The target is an RNA polymerase sigma factor 70 region 4 type 2 domain-containing protein from a Bacillota bacterium.

Target sequence: MKVLKHIKKYVEGELFNYPIYKEALLQIKENTFLQQSANNLVPATKDKVPHPFLDRSTIRMEASISAIEDVLSILPEKYRRLIELRYFRSYKVGQVVDELDICVRNFFNYRDEAISFFAVRFGLI

Starting nanobody sequence: QVQLVESGGGLVQAEGSLRLSCLVSGDDFENSIMGWYRQAPGKQREFVARILVNGLARYADSVRGRFTISKDNSKKTLYLQMGSLQPEDTAVYYCRLLGRVDYWGQGTQVTVSS

Here is the predicted structure of the unmutated complex.
Amino acid sequence: MKVLKHIKKYVEGELFNYPIYKEALLQIKENTFLQQSANNLVPATKDKVPHPFLDRSTIRMEASISAIEDVLSILPEKYRRLIELRYFRSYKVGQVVDELDICVRNFFNYRDEAISFFAVRFGLI
Amino acid sequence: QVQLVESGGGLVQAEGSLRLSCLVSGDDFENSIMGWYRQAPGKQREFVARILVNGLARYADSVRGRFTISKDNSKKTLYLQMGSLQPEDTAVYYCRLLGRVDYWGQGTQVTVSS
């Protein structure tokens, strides 16, 4: 399936942000937990979830992480490893192709095929 | 399933060093935030160090400059190199893997004598 350039750029942005989103959410959850424990008298109101206290940006990050991880769970290994090395570990293209023992043309073909799975899961196509 | 097995704890004199290891079985090692936490008797479990998916390390202020976290993807092992140990570092140290599911190890005792 052919993916439009602006959709591809959006998906790539989310993939590059995945490690950052995971750290941000971990810090929010740990800060909420520690603050609860320190106060030890956290209100028992059922309207307030001591953990997590979610705003709009947190919900968006969780949705992005969940969608990315859903796709990773069904991707063939060659695509999954490419995504992990290129976007999560920030390997340059040359490093990825050396690690996976593929050529540069196959890297871009596999990258574009993998991106289409993410684009579908994100609802962009 | 992911399992975490810590080792390397023990008794050491103040100003001594230890290296903790956490062997991970399962598939989530490379895409997970991993870290070390510790719990002294009668205290809450506290953050010590973590290594992010991209390889960057974070440290608690109390251990910065003394402890170094690292991981070896080929051995699926997380390390904590602890230097300049003090009696207040005495605790059970836990390995954590935050992947698709949050996993904890059983813990390893570190005791620092004065």

All structures and effects on binding described here are computed predictions, not measurements.

The first variant is Glu30Ser/Leu98Met, and its predicted binding is stronger than that of the starting design. In CDR1, the binder's Glu30 forms a salt bridge with target Arg89 but also sits near the like charge of target Glu84. Serine makes no lasting contact, so it may relieve a repulsion at the price of that bridge. In CDR3, Met98 rests against target Leu26 as leucine does, and binder Arg100 gains a salt bridge to target Glu69. Neither swap can take the credit alone, and both are carried forward.

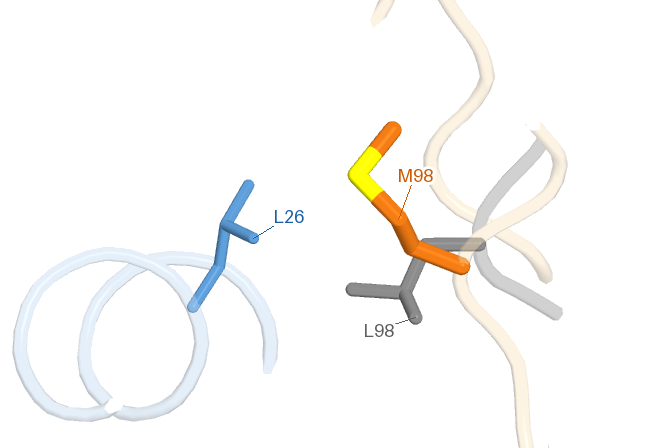
Leu98Met beside target Leu26, with the old side chain in gray, the new one in orange and the target in blue. Each close-up shows one of several predicted models, with close polar atoms joined by dashes; a bond that most other predictions lack is treated as absent in the text.

With Arg58Thr in CDR2, predicted binding is much weaker than for the best design so far. Arg58 forms a salt bridge with target Glu23, and the threonine variant cannot be placed reliably on the target. A short, neutral side chain probably lacks both the reach and the charge to pair with that glutamate.

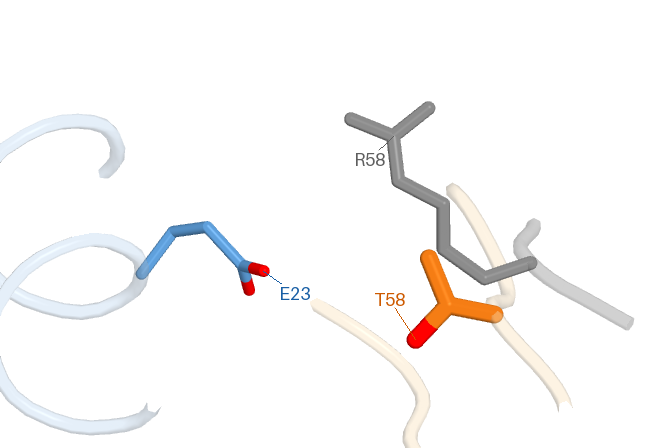
Arg58Thr and target Glu23.

Ser32Met/Asn54Met makes predicted binding much weaker. Before the swaps, Ser32 in CDR1 only grazes target Lys22, while Asn54 in CDR2 lies against target Pro19. Afterwards there is no dependable model of the complex. The long methionines may crowd sites that suit smaller polar residues, though either swap could be responsible.

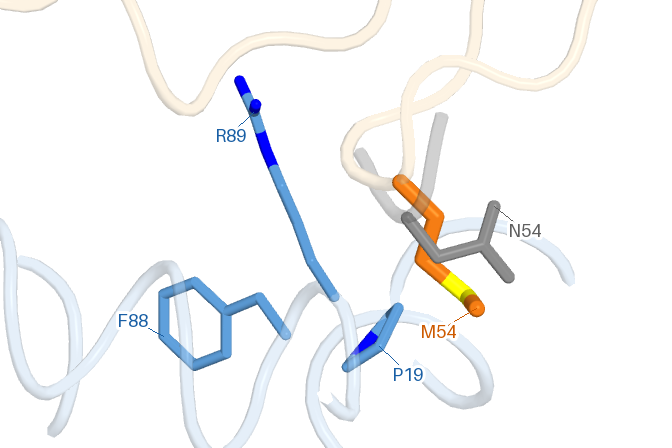
Asn54Met with target Pro19, Phe88 and Arg89.

Arg58Lys leaves predicted binding about the same. Lysine keeps the salt bridge to target Glu23, and elsewhere binder Asp102 gains one with target Lys29. Set beside the threonine result, this suggests that position 58 needs a long, positively charged side chain, and that either lysine or arginine will serve. The swap is not kept.

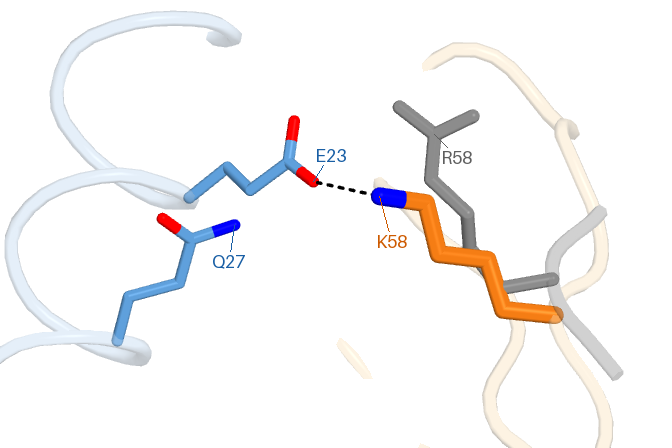
Arg58Lys with target Glu23 and Gln27.

For Val53Ile/Arg58Lys, predicted binding is much weaker. Val53 in CDR2 nestles against target Pro19 and Phe88, Arg58 pairs with target Glu23, and the variant has no well-defined binding position. Since Arg58Lys alone is tolerated, the isoleucine is the likely cause. It is just as nonpolar as valine but larger by a carbon, which hints at a tight fit.

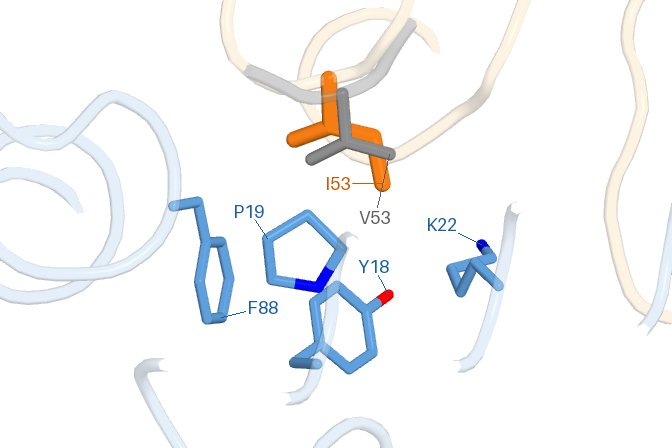
Val53Ile among target Tyr18, Pro19, Lys22 and Phe88.

Ile33Val/Gly99Glu gives much weaker predicted binding. Ile33 in CDR1 lies across target Lys22, Glu23 and Leu26 on the face of a helix, and Gly99 in CDR3 just brushes target Lys22. Valine may cover less of that helix, while glutamate adds bulk and charge where there was no side chain. With no trustworthy structure for the variant, these possibilities remain open.

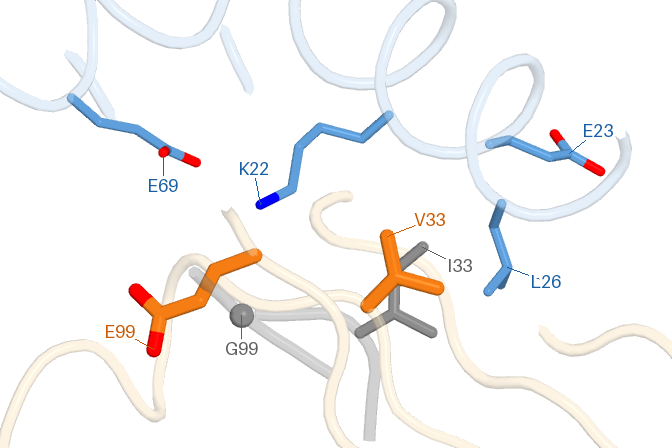
Ile33Val/Gly99Glu with target Lys22, Glu23, Leu26 and Glu69.

When the swaps are Ile33Leu/Arg50Thr, predicted binding is far weaker. Both original residues touch target Leu26, and Arg50 in CDR2 also forms a salt bridge with the target's Glu30. The variant's placement is uncertain. Threonine cannot supply that charge pair, and leucine branches differently from isoleucine, so either or both may spoil the fit.

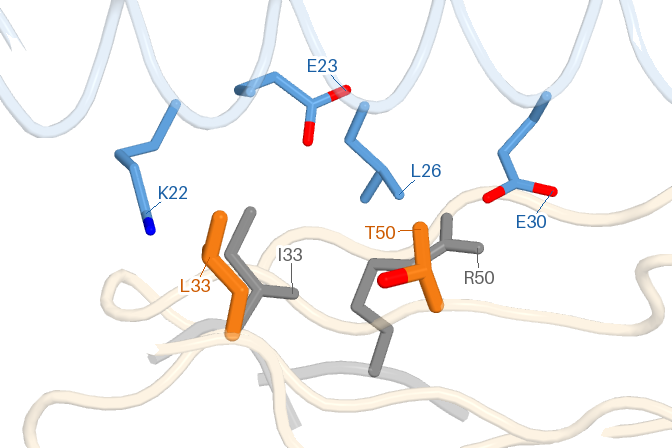
Ile33Leu/Arg50Thr with target Lys22, Glu23, Leu26 and Glu30.

Arg58Tyr/Arg100Pro is predicted to bind much more weakly. In the best design so far, Arg58 pairs with target Glu23, and Arg100 in CDR3 forms salt bridges with target Glu69 and Asp70. No convincing complex emerges once they are replaced. Losing positive charge opposite these acidic residues is a plausible cause, and proline may also distort CDR3.

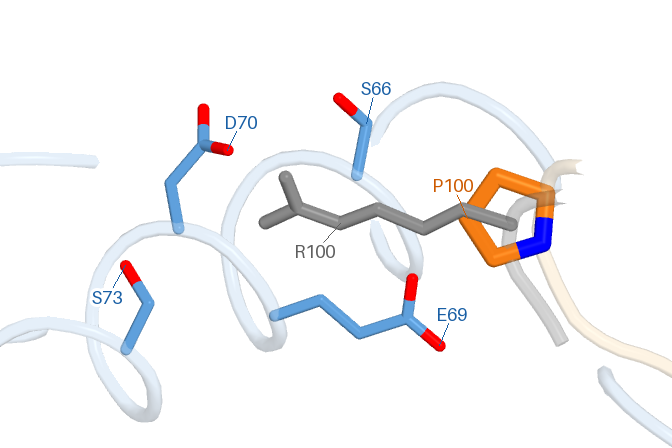
Arg100Pro, with the variant laid onto the earlier design's pose, near target Ser66, Glu69, Asp70 and Ser73.

With Asn31Tyr/Val53Lys, predicted binding becomes much weaker. Asn31 in CDR1 has a backbone hydrogen bond with target Lys22, hydrogen-bonds to target Glu84, and lies against both Glu84 and Phe88. Val53 touches the same phenylalanine and target Pro19. The variant finds no reliable seat on the target. Tyrosine may be too large for its site, or lysine may bring a charge onto a nonpolar patch.

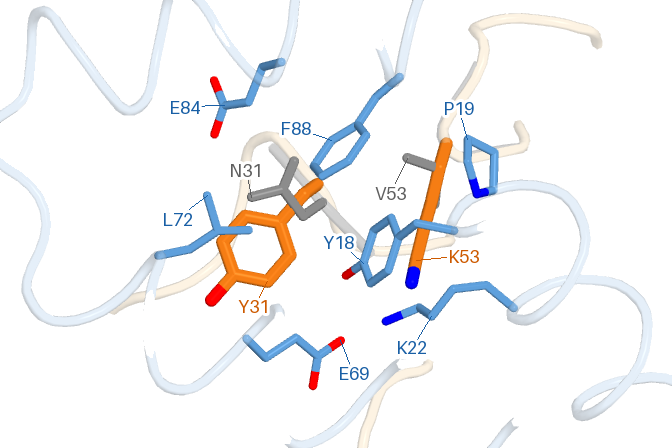
Asn31Tyr/Val53Lys, superimposed on the earlier design's pose, with target Tyr18, Pro19, Lys22, Glu69, Leu72, Glu84 and Phe88.

The pair Ser30Lys/Asn54Val leads to much weaker predicted binding. Binder Ser30 has no persistent partner, Asn54 rests on target Pro19, and the variant cannot be positioned with confidence. Those modest contacts do not explain so large a loss.

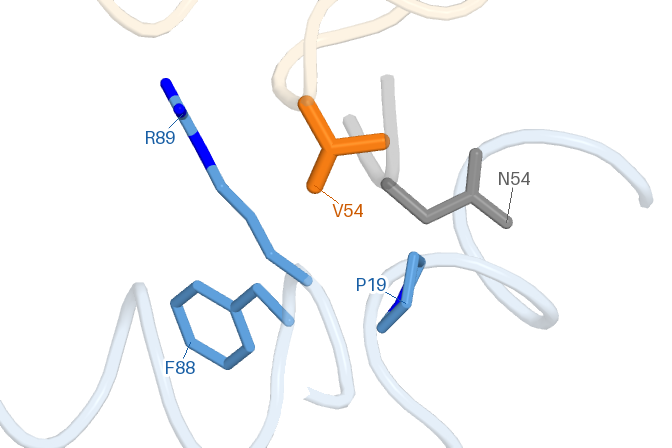
Asn54Val with target Pro19, Phe88 and Arg89.

Val53Tyr/Gly99Val makes predicted binding far weaker. Both swaps add bulk, one where Val53 meets target Pro19 and Phe88, the other where Gly99 skims target Lys22, and the bound arrangement is no longer well defined. Crowding at position 53 would agree with the isoleucine and lysine variants, but losing glycine's backbone freedom in CDR3 could matter too.

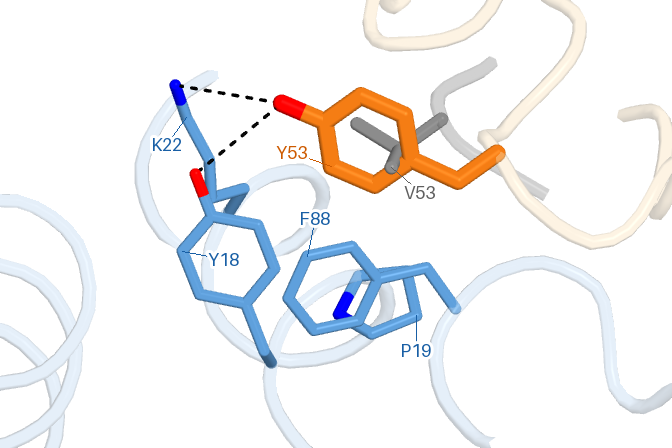
Val53Tyr among target Tyr18, Pro19, Lys22 and Phe88.

For Asn31Pro/Leu52Thr, predicted binding is essentially unchanged. Proline gives up the hydrogen bonds of Asn31 and instead sits against target Tyr18, Leu72 and Phe88. In CDR2, Leu52 lies along target Glu23, which threonine hardly reaches. Elsewhere, binder Arg50 gains a salt bridge to target Glu23 and binder Gly99 a backbone hydrogen bond to target Lys22, while binder Ile33 loses its contact with Glu23 and binder Arg100 its bridge to target Glu69. The gains and losses may cancel, and the best design so far stays as it is.

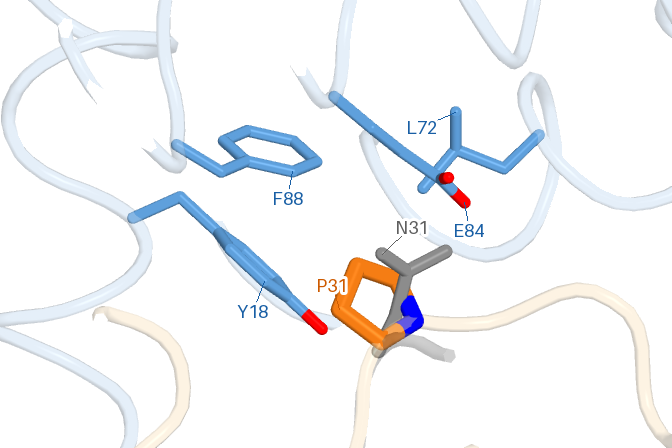
Asn31Pro with target Tyr18, Leu72, Glu84 and Phe88.

Asn31Pro on its own makes predicted binding stronger. Proline again trades the hydrogen bonds with target Lys22 and Glu84 for contact with target Tyr18, Leu72 and Phe88, and binder Gly99 again gains its backbone hydrogen bond to Lys22. A compact nonpolar ring seems to suit this hydrophobic patch better than an amide, and it may also stiffen CDR1. The comparison implies that Leu52Thr offsets this benefit in the previous variant. Asn31Pro is carried forward.

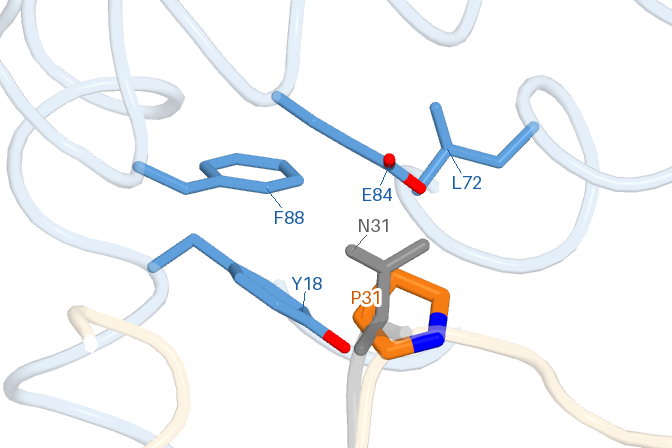
Asn31Pro beside target Tyr18, Leu72, Glu84 and Phe88.

With Arg50Lys, predicted binding is much weaker than for the best design so far, which now includes Pro31. Arginine presses against target Leu26 and forms a salt bridge with target Glu30, whereas lysine loses the bridge and scarcely meets Leu26. Positive charge alone appears insufficient here, in contrast to position 58. The longer reach and flat guanidinium group of arginine probably let it serve both partners at once.

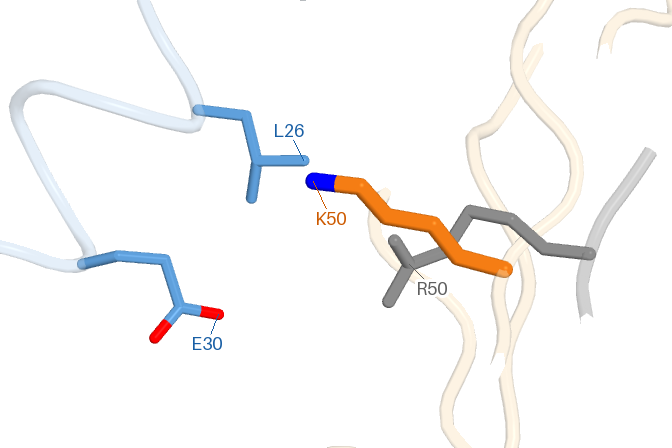
Arg50Lys with target Leu26 and Glu30.

Met98Leu/Val101Gly, both in CDR3, gives stronger predicted binding. Met98 contacts target Leu26, and the restored leucine contacts target Lys22 as well. Position 101 has no stable contact as either valine or glycine, but neighboring Arg100 gains a hydrogen bond to target Ser73. Glycine may let the loop settle more closely, although the effects of the swaps cannot be separated. Both are kept.

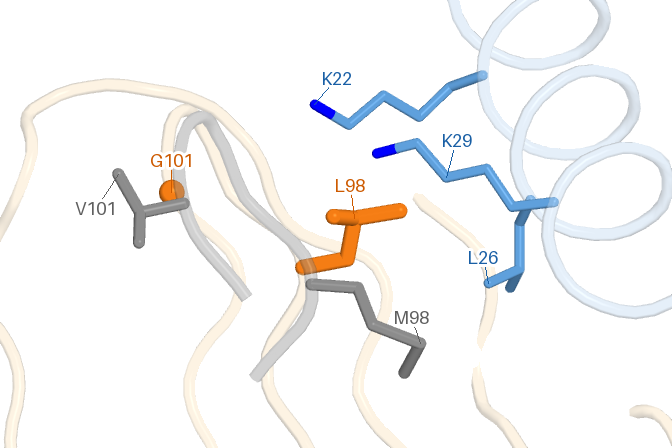
Met98Leu/Val101Gly with target Lys22, Leu26 and Lys29.

After Phe29Val/Ile33Arg in CDR1, predicted binding is far weaker. Phe29 leans on target Arg80, Ile33 spans target Lys22, Glu23 and Leu26, and the variant yields no credible bound structure. Valine may be too small to replace the aromatic ring, and arginine would put a long, positive side chain near target Lys22. Either could account for the loss.

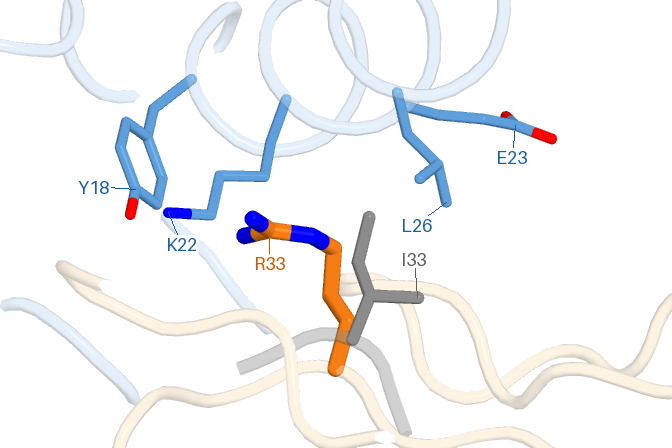
Ile33Arg, overlaid on the earlier design's pose, with target Tyr18, Lys22, Glu23 and Leu26.

Leu52Asn results in much weaker predicted binding. Asparagine still lies against target Glu23, but binder Ile33 loses its contact with that residue and binder Arg50 gains a salt bridge to it. The same rearrangement appears in the variant containing Leu52Thr. This suggests that leucine supports the nonpolar packing around Glu23 in a way that smaller polar residues cannot, and that the new salt bridge does not compensate.

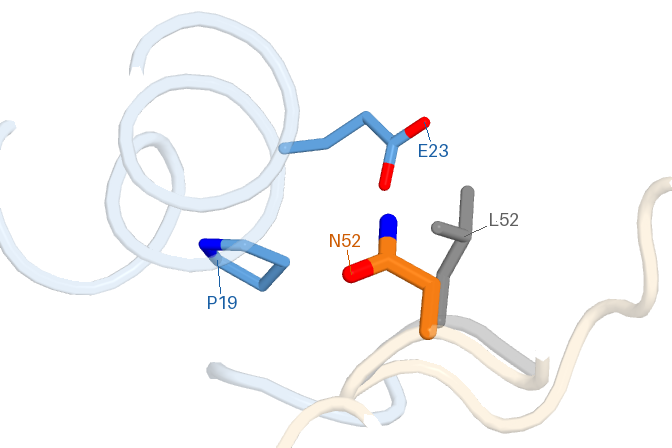
Leu52Asn with target Pro19 and Glu23.

The best design overall is the one reached with Met98Leu/Val101Gly. It differs from the start by Glu30Ser/Asn31Pro/Val101Gly, since position 98 has returned to leucine. Its predicted binding is much stronger than that of the starting nanobody, and its interface is modelled with confidence.

Final sequence: QVQLVESGGGLVQAEGSLRLSCLVSGDDFSPSIMGWYRQAPGKQREFVARILVNGLARYADSVRGRFTISKDNSKKTLYLQMGSLQPEDTAVYYCRLLGRGDYWGQGTQVTVSS

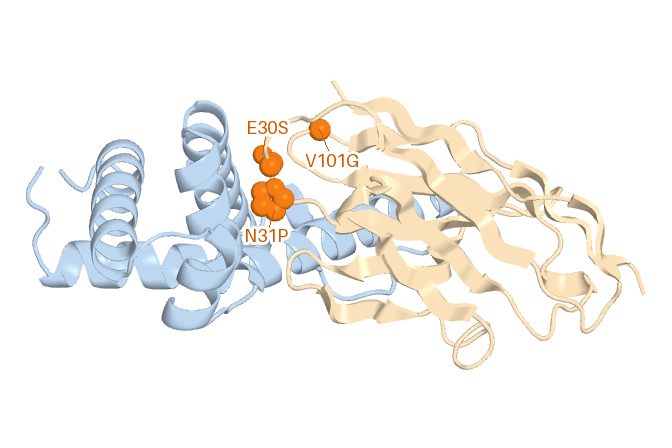
The whole final complex, with the target in pale blue, the binder in pale orange and the side chains that differ from the start as orange spheres.

Against this target, the predictions favor closely fitted nonpolar side chains at the center of the interface. Binder Pro31 meets target Tyr18, Leu72, Glu84 and Phe88, and is the only swap shown to help on its own. Binder Val53 fits against target Tyr18, Pro19, Lys22 and Phe88, where a small side chain appears best. The binder's Ile33, Leu52 and Leu98 together cover the helical stretch of target Lys22, Glu23 and Leu26, and its Phe29 rests on target Arg80.

Around that center, the predictions favor long, positive side chains facing the target's acidic residues. Binder Arg50 and Arg96 pair with target Glu30, which also takes a hydrogen bond from framework Tyr37. Binder Arg58 pairs with target Glu23, and binder Arg100 engages target Glu69, Asp70 and Ser73. Lysine can stand in at position 58 but not at position 50. Small residues at binder positions 30, 99 and 101 accompany the strongest predicted binding, with Gly99 making a backbone hydrogen bond to target Lys22, although none of these positions is tested alone.

The changes to avoid, by these predictions, are removing the charge at position 58, replacing Arg50, making position 52 small and polar, and probably enlarging Val53. Variants that alter Phe29, Ser32, Ile33, Asn54, Gly99 or Arg100 also have much weaker predicted binding, but each carries a second swap, so those warnings are less certain.